The starting design is a helical minibinder of 74 residues that lays its second and third helices along a helix near the N-terminus of its target, a DUF771 domain-containing protein from Lactobacillaceae.

Target sequence: MTEKQNIQELVAELDELKKIVMILNDHIMSFSEARKALFHGKSPEWIEYHIVDRFPEIRTDVDPVNGWINPRIGKGHPRYVTSVVRAKLWLNANRAKIDWQAPEPKTIKKNAA

Starting binder: PSRDERRAERAARRYLARLDEIARSGMSGAEQLAEFKKIVGEVFALPLSSPLQMWIFERLYPKMKRMLLEKGRQ

Here is the predicted structure of the unmutated complex.
Amino acid sequence: MTEKQNIQELVAELDELKKIVMILNDHIMSFSEARKALFHGKSPEWIEYHIVDRFPEIRTDVDPVNGWINPRIGKGHPRYVTSVVRAKLWLNANRAKIDWQAPEPKTIKKNAA
Amino acid sequence: PSRDERRAERAARRYLARLDEIARSGMSGAEQLAEFKKIVGEVFALPLSSPLQMWIFERLYPKMKRMLLEKGRQ
């Protein structure tokens, strides 16, 4: 009873420290780096088709409060992750909805034809 | 990797080894948490960019949590 309850309180304190650290150190990330760090090395086309198009709420132009990826604006303004913290939290919370084994969109379109 | 990325990797290894020493020391969970807070303060004082400091922290945090949870099983 006593040590287990004390340990739960200590873990909660460590978790709170982690939240504070994440908030104080949030940052943006280029799409190139995000492909490696967040998207398991998937191609830009894969990420657009299976994540960005499928879950429009992650875009900052759709949801300015909770979004974490920029809209495409044109040449010279590529995709980037606007908050690595929000991206990680969202990807973890929605992990069951993402099939990382899904095929490239080019393959899907060819097989459907 | 860059010079700073190599420095961050070396620092992470040193702190992970320090966590192993803490695990062997017979410290209570409360004493361990005090040591963890000290380590976190040191990491964010390192002469490295904020993303690299954060990268080190993310390497350490899961082990710190496992160490406290293991105390709850003893």

All structures here are modelled, and every verdict on binding is a prediction drawn from them, with nothing measured.

The target helix offers a hydrophobic stripe running from Ile7 through Leu10, Val11, Leu14 and Leu17 to Val21 and Met22. The binder covers it with side chains including Leu33, Val40, Phe44, Met54, Phe57, Tyr61 and Leu68. Along the edges, binder Lys37, Lys65 and Glu58 form salt bridges with target Glu13, Asp15 and Lys88, respectively. Each trial makes replacements in the best binder so far, the incumbent.

Does the binder attach better after p.Glu58Leu and p.Gly72Glu? No, it is predicted to attach less well, and the starting design stays. Leucine cannot keep the salt bridge to target Lys88, while the new glutamate puts a charge where glycine grazed target Ile7. Either could hurt, but the variant has no reliable pose to inspect.

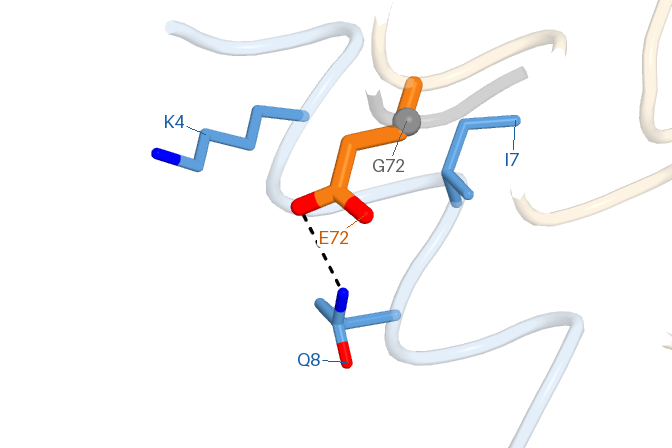
The p.Gly72Glu site beside target Lys4, Ile7 and Gln8, with the old residue in gray, the new in orange and the target's in blue. In every panel, a dashed line is a polar contact in that particular model; the discussion ignores those that don't recur across predictions.

Are p.Val40Phe and p.Gln53Arg harmful or helpful? Helpful, apparently, with a large gain in predicted binding. Valine reached only target Leu17, whereas phenylalanine spreads across Leu14, Leu17 and Lys18. Arginine adds a hydrogen bond to target Asn25, where glutamine had no lasting contact. Nearby, binder Phe44 shifts from target Val21 and Asn25 to Leu24. Fuller coverage of the stripe and the new polar link may both contribute, and the pair carries forward in the new incumbent.

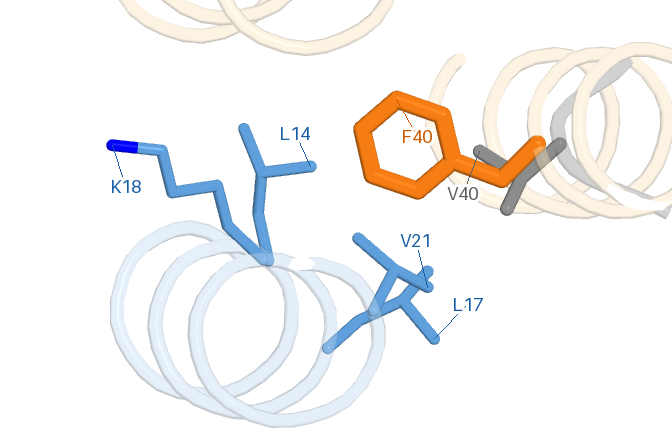
The p.Val40Phe replacement among target Leu14, Leu17, Lys18 and Val21.

Can I order p.Phe44Leu with p.Pro51Ile without worrying about losing binding? No, predicted binding drops sharply. Leucine sits against target Val21 instead of Leu24, and isoleucine trades proline's contact with target His27 for Met29. Binder Glu58 and Tyr61 also stop packing against target Met22 and Asp15, which suggests a disturbance spreading along the third helix. The incumbent stays.

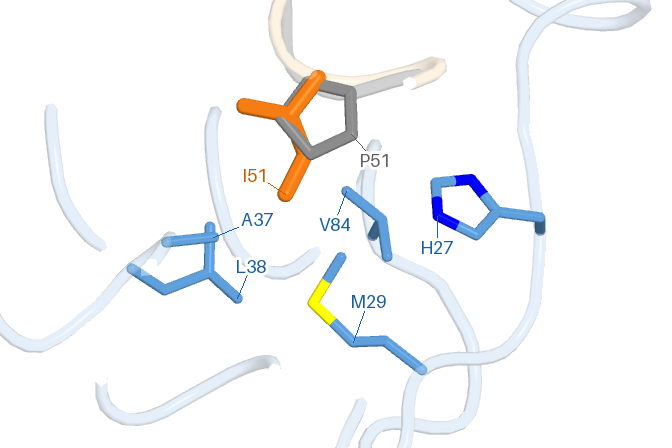
The p.Pro51Ile replacement near target His27 and Met29, with the old binder laid onto the new pose.

Do p.Leu33Glu and p.Arg53Ser leave binding better or worse than the incumbent's? Far worse, by prediction, and no dependable pose emerges. Binder Leu33 nestled against target Leu10, Glu13 and Leu14, so glutamate would bring a negative charge among greasy side chains and next to another acid. Serine is probably too short to keep arginine's hydrogen bond to target Asn25.

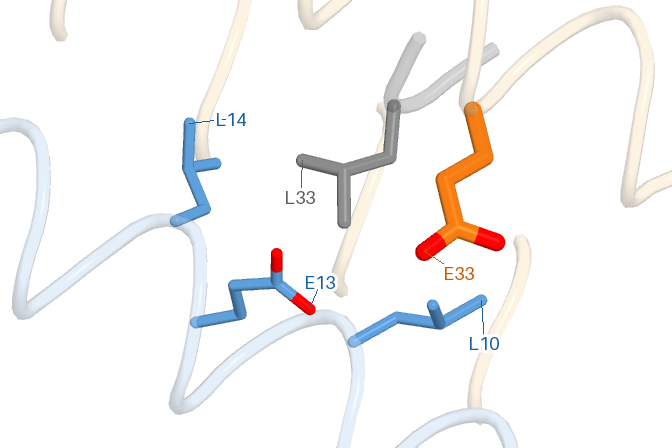
The p.Leu33Glu replacement near target Leu10, Glu13 and Leu14, with the variant laid onto the incumbent's pose.

Does attachment improve with p.Phe44Leu and p.Ser50Ala? Yes, the binder is predicted to attach better, and this becomes the incumbent. Leucine touches both Val21 and Leu24 of the target, where phenylalanine held only Leu24. Alanine rests against target Asn25, as serine did. The same leucine fared badly alongside p.Pro51Ile, so its partner matters: the isoleucine may have been harmful, the alanine may be helpful, or both.

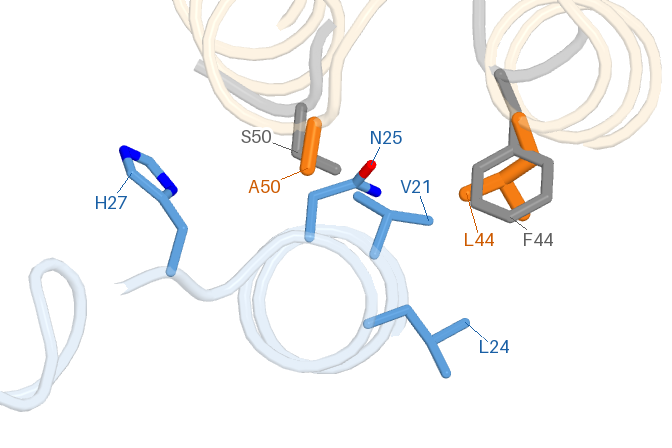
The p.Phe44Leu and p.Ser50Ala replacements with target Val21, Leu24, Asn25 and His27.

Is combining p.Leu44Ile with p.Met54Glu harmful or helpful? Very harmful, the prediction says. Isoleucine, which branches closer to the backbone, only skims target Val21 and Leu24. Methionine lay among target Met22, Asn25, His27 and Val84, and glutamate exchanges that packing for a hydrogen bond to His27 and a salt bridge to Lys88. The polar gains seem unable to repay the packing lost at the two sites.

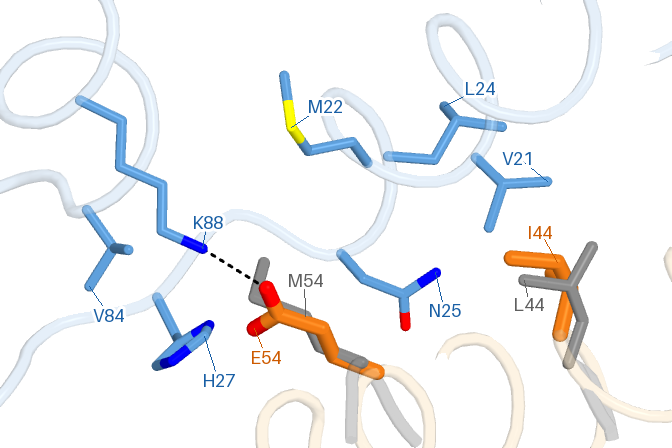
The p.Met54Glu and p.Leu44Ile replacements with target Val21, Met22, Leu24, His27 and Lys88.

Is it safe to order p.Met54Val with p.Tyr61Asp? No, binding is expected to fall a long way. The shorter valine keeps target Met22 and Asn25 but misses His27 and Val84. Aspartate gives up tyrosine's packing against target Leu14 and its hydrogen bond to Asp15. It gains a salt bridge to target Lys18, but sits close to Asp15, which probably repels it.

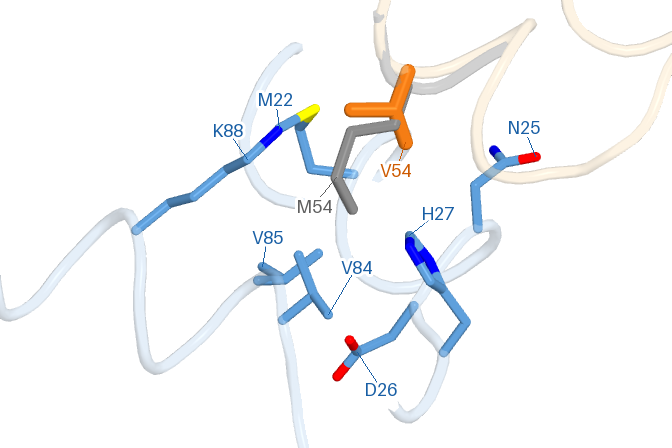
The p.Met54Val replacement with target Met22, Asn25, His27 and Val84.

Is the binder better or worse off with p.Pro51Glu and p.Arg53Lys? Much worse, in computed binding. Glutamate hardly reaches target His27, on which proline rested. Lysine lies against target Asn25 without arginine's hydrogen bond, so keeping the positive charge does not preserve the interaction. Either loss could account for the decline.

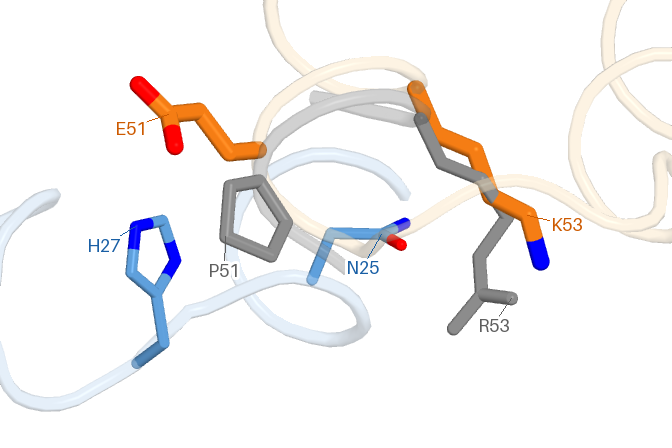
The p.Pro51Glu and p.Arg53Lys replacements beside target Asn25 and His27.

Does the binder hold on better after p.Lys37Leu and p.Pro51Lys? No, it is predicted to hold about as before, so the incumbent stays. Leucine keeps the contact with target Leu17 but forfeits the salt bridge to Glu13. The new lysine maintains packing against target His27 and adds a salt bridge to target Glu33. One bridge may simply offset the other.

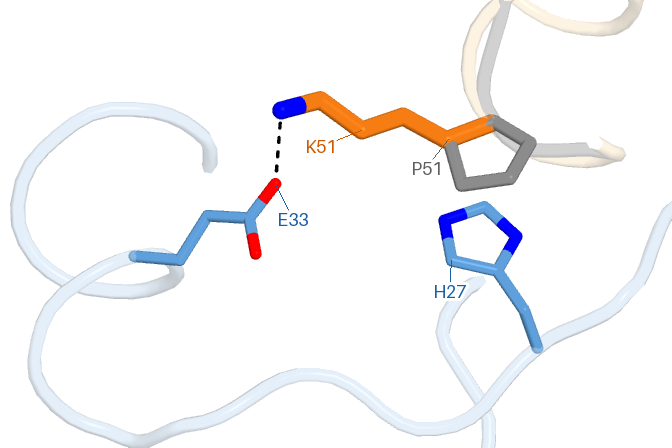
The p.Pro51Lys replacement with target His27 and Glu33.

Do p.Phe57His and p.Glu58Met harm or help? They harm predicted binding badly. Histidine still meets target Val21, though with a more polar ring. Methionine finds no steady partner, whereas glutamate lay against target Met22 and paired with Lys88. Binder Leu44 and Tyr61 also lose their packing against target Val21 and Asp15, so the cost may extend beyond the replaced residues.

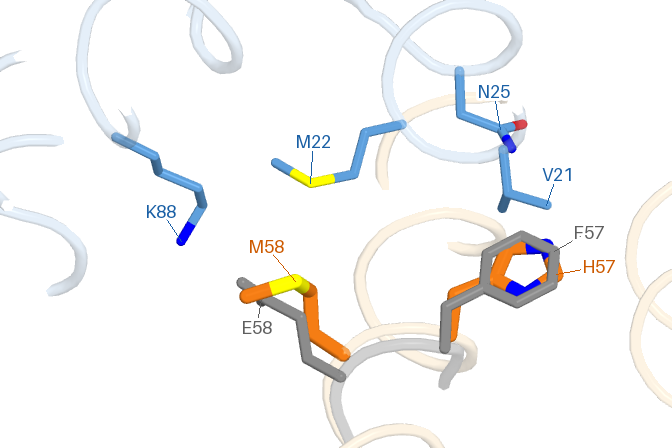
The p.Phe57His and p.Glu58Met replacements with target Val21, Met22, Asn25 and Lys88.

Can I order p.Gly29Lys and p.Pro51Thr and expect to keep binding? No, it is predicted to drop. Lysine, like glycine, only brushes target Leu10. Threonine replaces proline's packing against target His27 with a hydrogen bond and also touches Met29. These contacts do not explain the decline, though removing a glycine and a proline could alter the binder's backbone preferences.

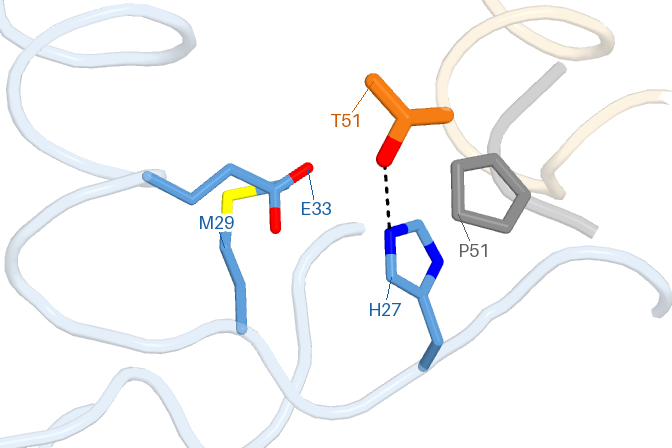
The p.Pro51Thr replacement near target His27, Met29 and Glu33.

With p.Phe40Trp and p.Tyr61Gln, does the binder hold the target more or less tightly than the incumbent does? Less tightly, as modelled. Tryptophan covers target Leu14, Leu17 and Val21, as phenylalanine did, and adds Lys18. Glutamine retains the hydrogen bond to target Asp15 but lacks tyrosine's packing against Leu14 and Asp15. Binder Leu44 also loses target Val21. Crowding by the larger ring and loss of the tyrosine ring are both plausible causes.

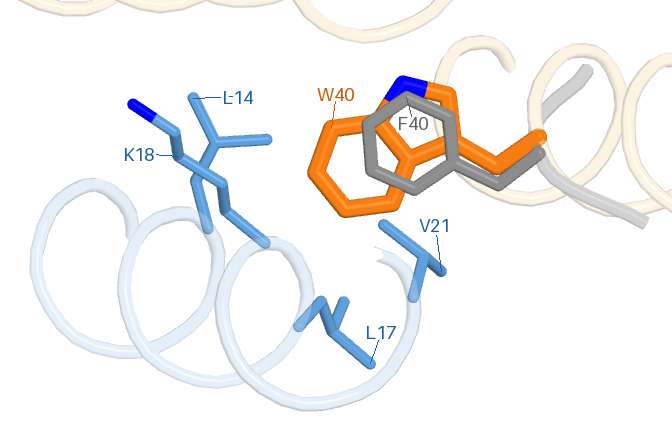
The p.Phe40Trp replacement among target Leu14, Leu17, Lys18 and Val21.

Would p.Arg53Leu with p.Leu69Ala make the binder attach better? No, it is expected to attach less well. The new leucine touches target Asn25, but its side chain cannot hydrogen bond as arginine's did. Alanine loses the contact that binder Leu69 made with target Val11. Each replacement removes an interaction, at opposite ends of the interface, and they may share the cost.

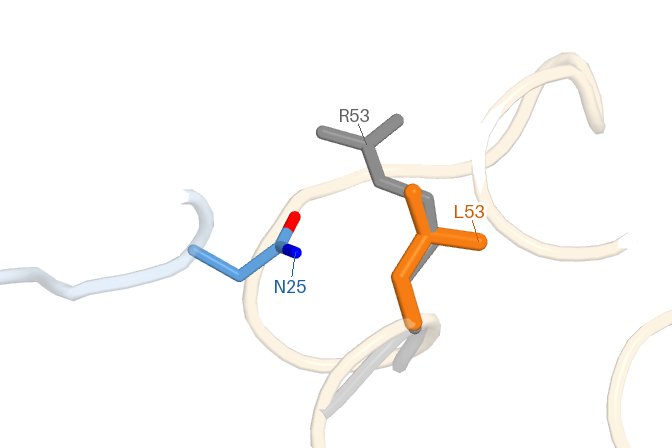
The p.Arg53Leu replacement next to target Asn25.

Are p.Leu44Ile and p.Glu58Phe harmful or helpful together? Harmful, with a large predicted loss. Isoleucine again makes only glancing contact with target Val21 and Leu24, suggesting that leucine's shape matters as well as its greasiness. Phenylalanine preserves glutamate's packing against target Met22 but offers no charge to pair with Lys88.

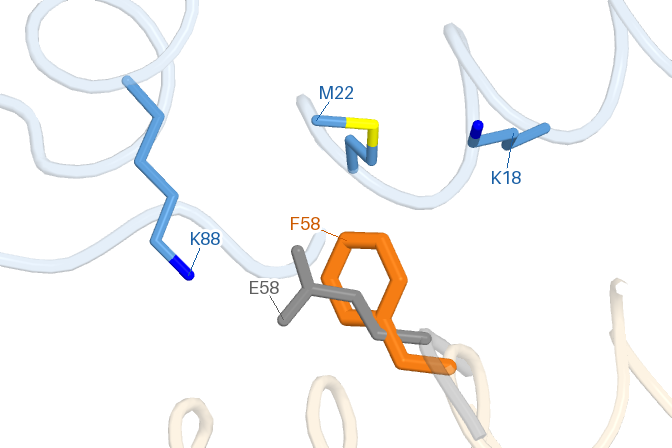
The p.Glu58Phe replacement with target Lys18, Met22 and Lys88.

Could I order p.Ala50Tyr with p.Pro51His without risking binding? No, the prediction is a steep fall. Compact alanine and proline sat against target Asn25 and His27, where the helix gives way to a loop. Two aromatic rings may be too bulky there, although without a trustworthy pose that remains a guess.

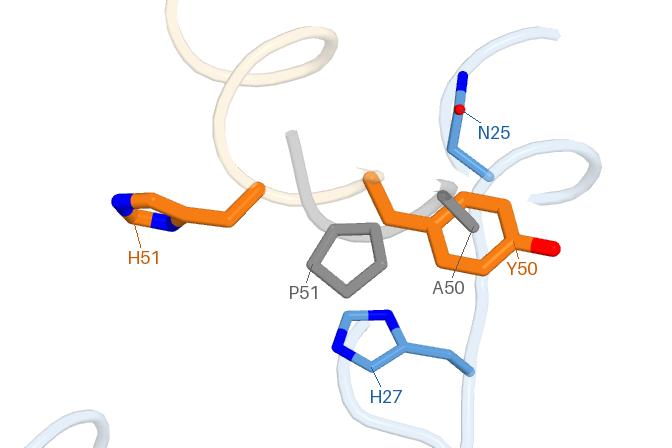
The p.Ala50Tyr and p.Pro51His replacements beside target Asn25 and His27.

Does binding come out better or worse with p.Glu58Phe and p.Leu69Val? Far worse than the incumbent's, by prediction. Phenylalanine lies against target Met22 and Lys88, but the salt bridge is gone, and the shorter valine scarcely reaches target Val11. Binder Met54 also slips off target His27 and Val84. Merely touching the target's lysine may be a poor substitute for pairing with its charge.

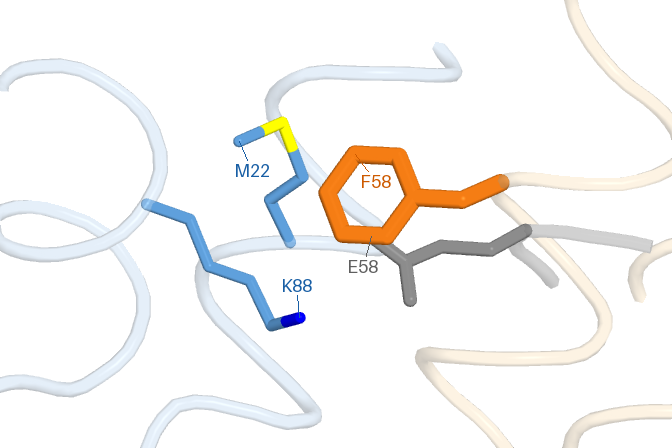
The p.Glu58Phe replacement with target Met22 and Lys88.

Does the binder attach better with p.Met64Arg and p.Lys71Ile? No, its predicted attachment is much weaker. Isoleucine settles against target Ile7, which lysine only grazed. Arginine still touches target Leu14, as methionine did, but brings a charge onto the hydrophobic stripe, and binder Leu68 loses its own contact with that leucine. These changes may outweigh the added packing at the end of the helix.

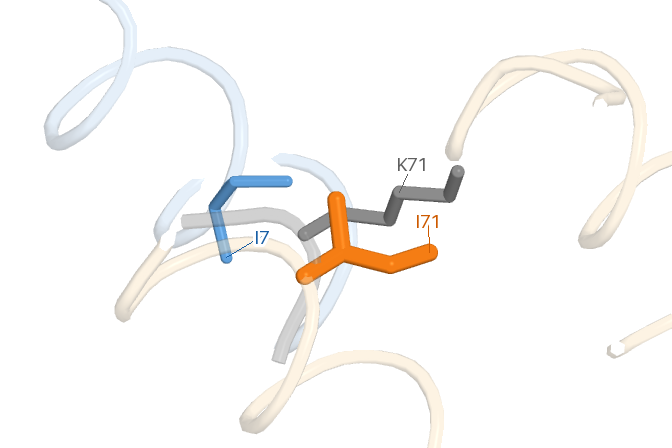
The p.Lys71Ile replacement next to target Ile7.

The best design overall carries p.Val40Phe, p.Phe44Leu, p.Ser50Ala and p.Gln53Arg. It is predicted to bind far better than the starting design, with a confidently modelled interface.

Final binder: PSRDERRAERAARRYLARLDEIARSGMSGAEQLAEFKKIFGEVLALPLSAPLRMWIFERLYPKMKRMLLEKGRQ

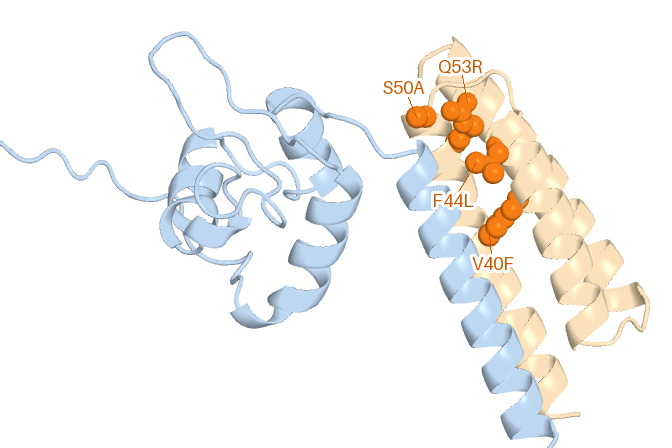
The whole final complex, with the target in pale blue, the binder in pale orange and the side chains that differ from the start as orange spheres.

Because replacements came in pairs, the lessons for single positions are inferences. The predictions favor a well-fitted hydrophobic cover for the target's stripe, supplied by binder Leu33, Phe40, Leu44, Phe57, Met64, Leu68 and Leu69. They also favor a long, flexible methionine at binder position 54, reaching target His27 and Val84, and a tyrosine at 61, which both packs against target Leu14 and hydrogen bonds to Asp15.

Around that core, the favored polar pairs are binder Arg53 with target Asn25 and binder Glu58 with target Lys88; every variant that gives up either is predicted to bind worse. Compact alanine and proline suit binder positions 50 and 51, though lysine at 51 appears tolerable, with target Glu33 to pair with. The predictions argue against putting charge on the hydrophobic stripe, placing an acid near target Asp15, using isoleucine at binder position 44, or trading those polar pairs for extra hydrophobic surface.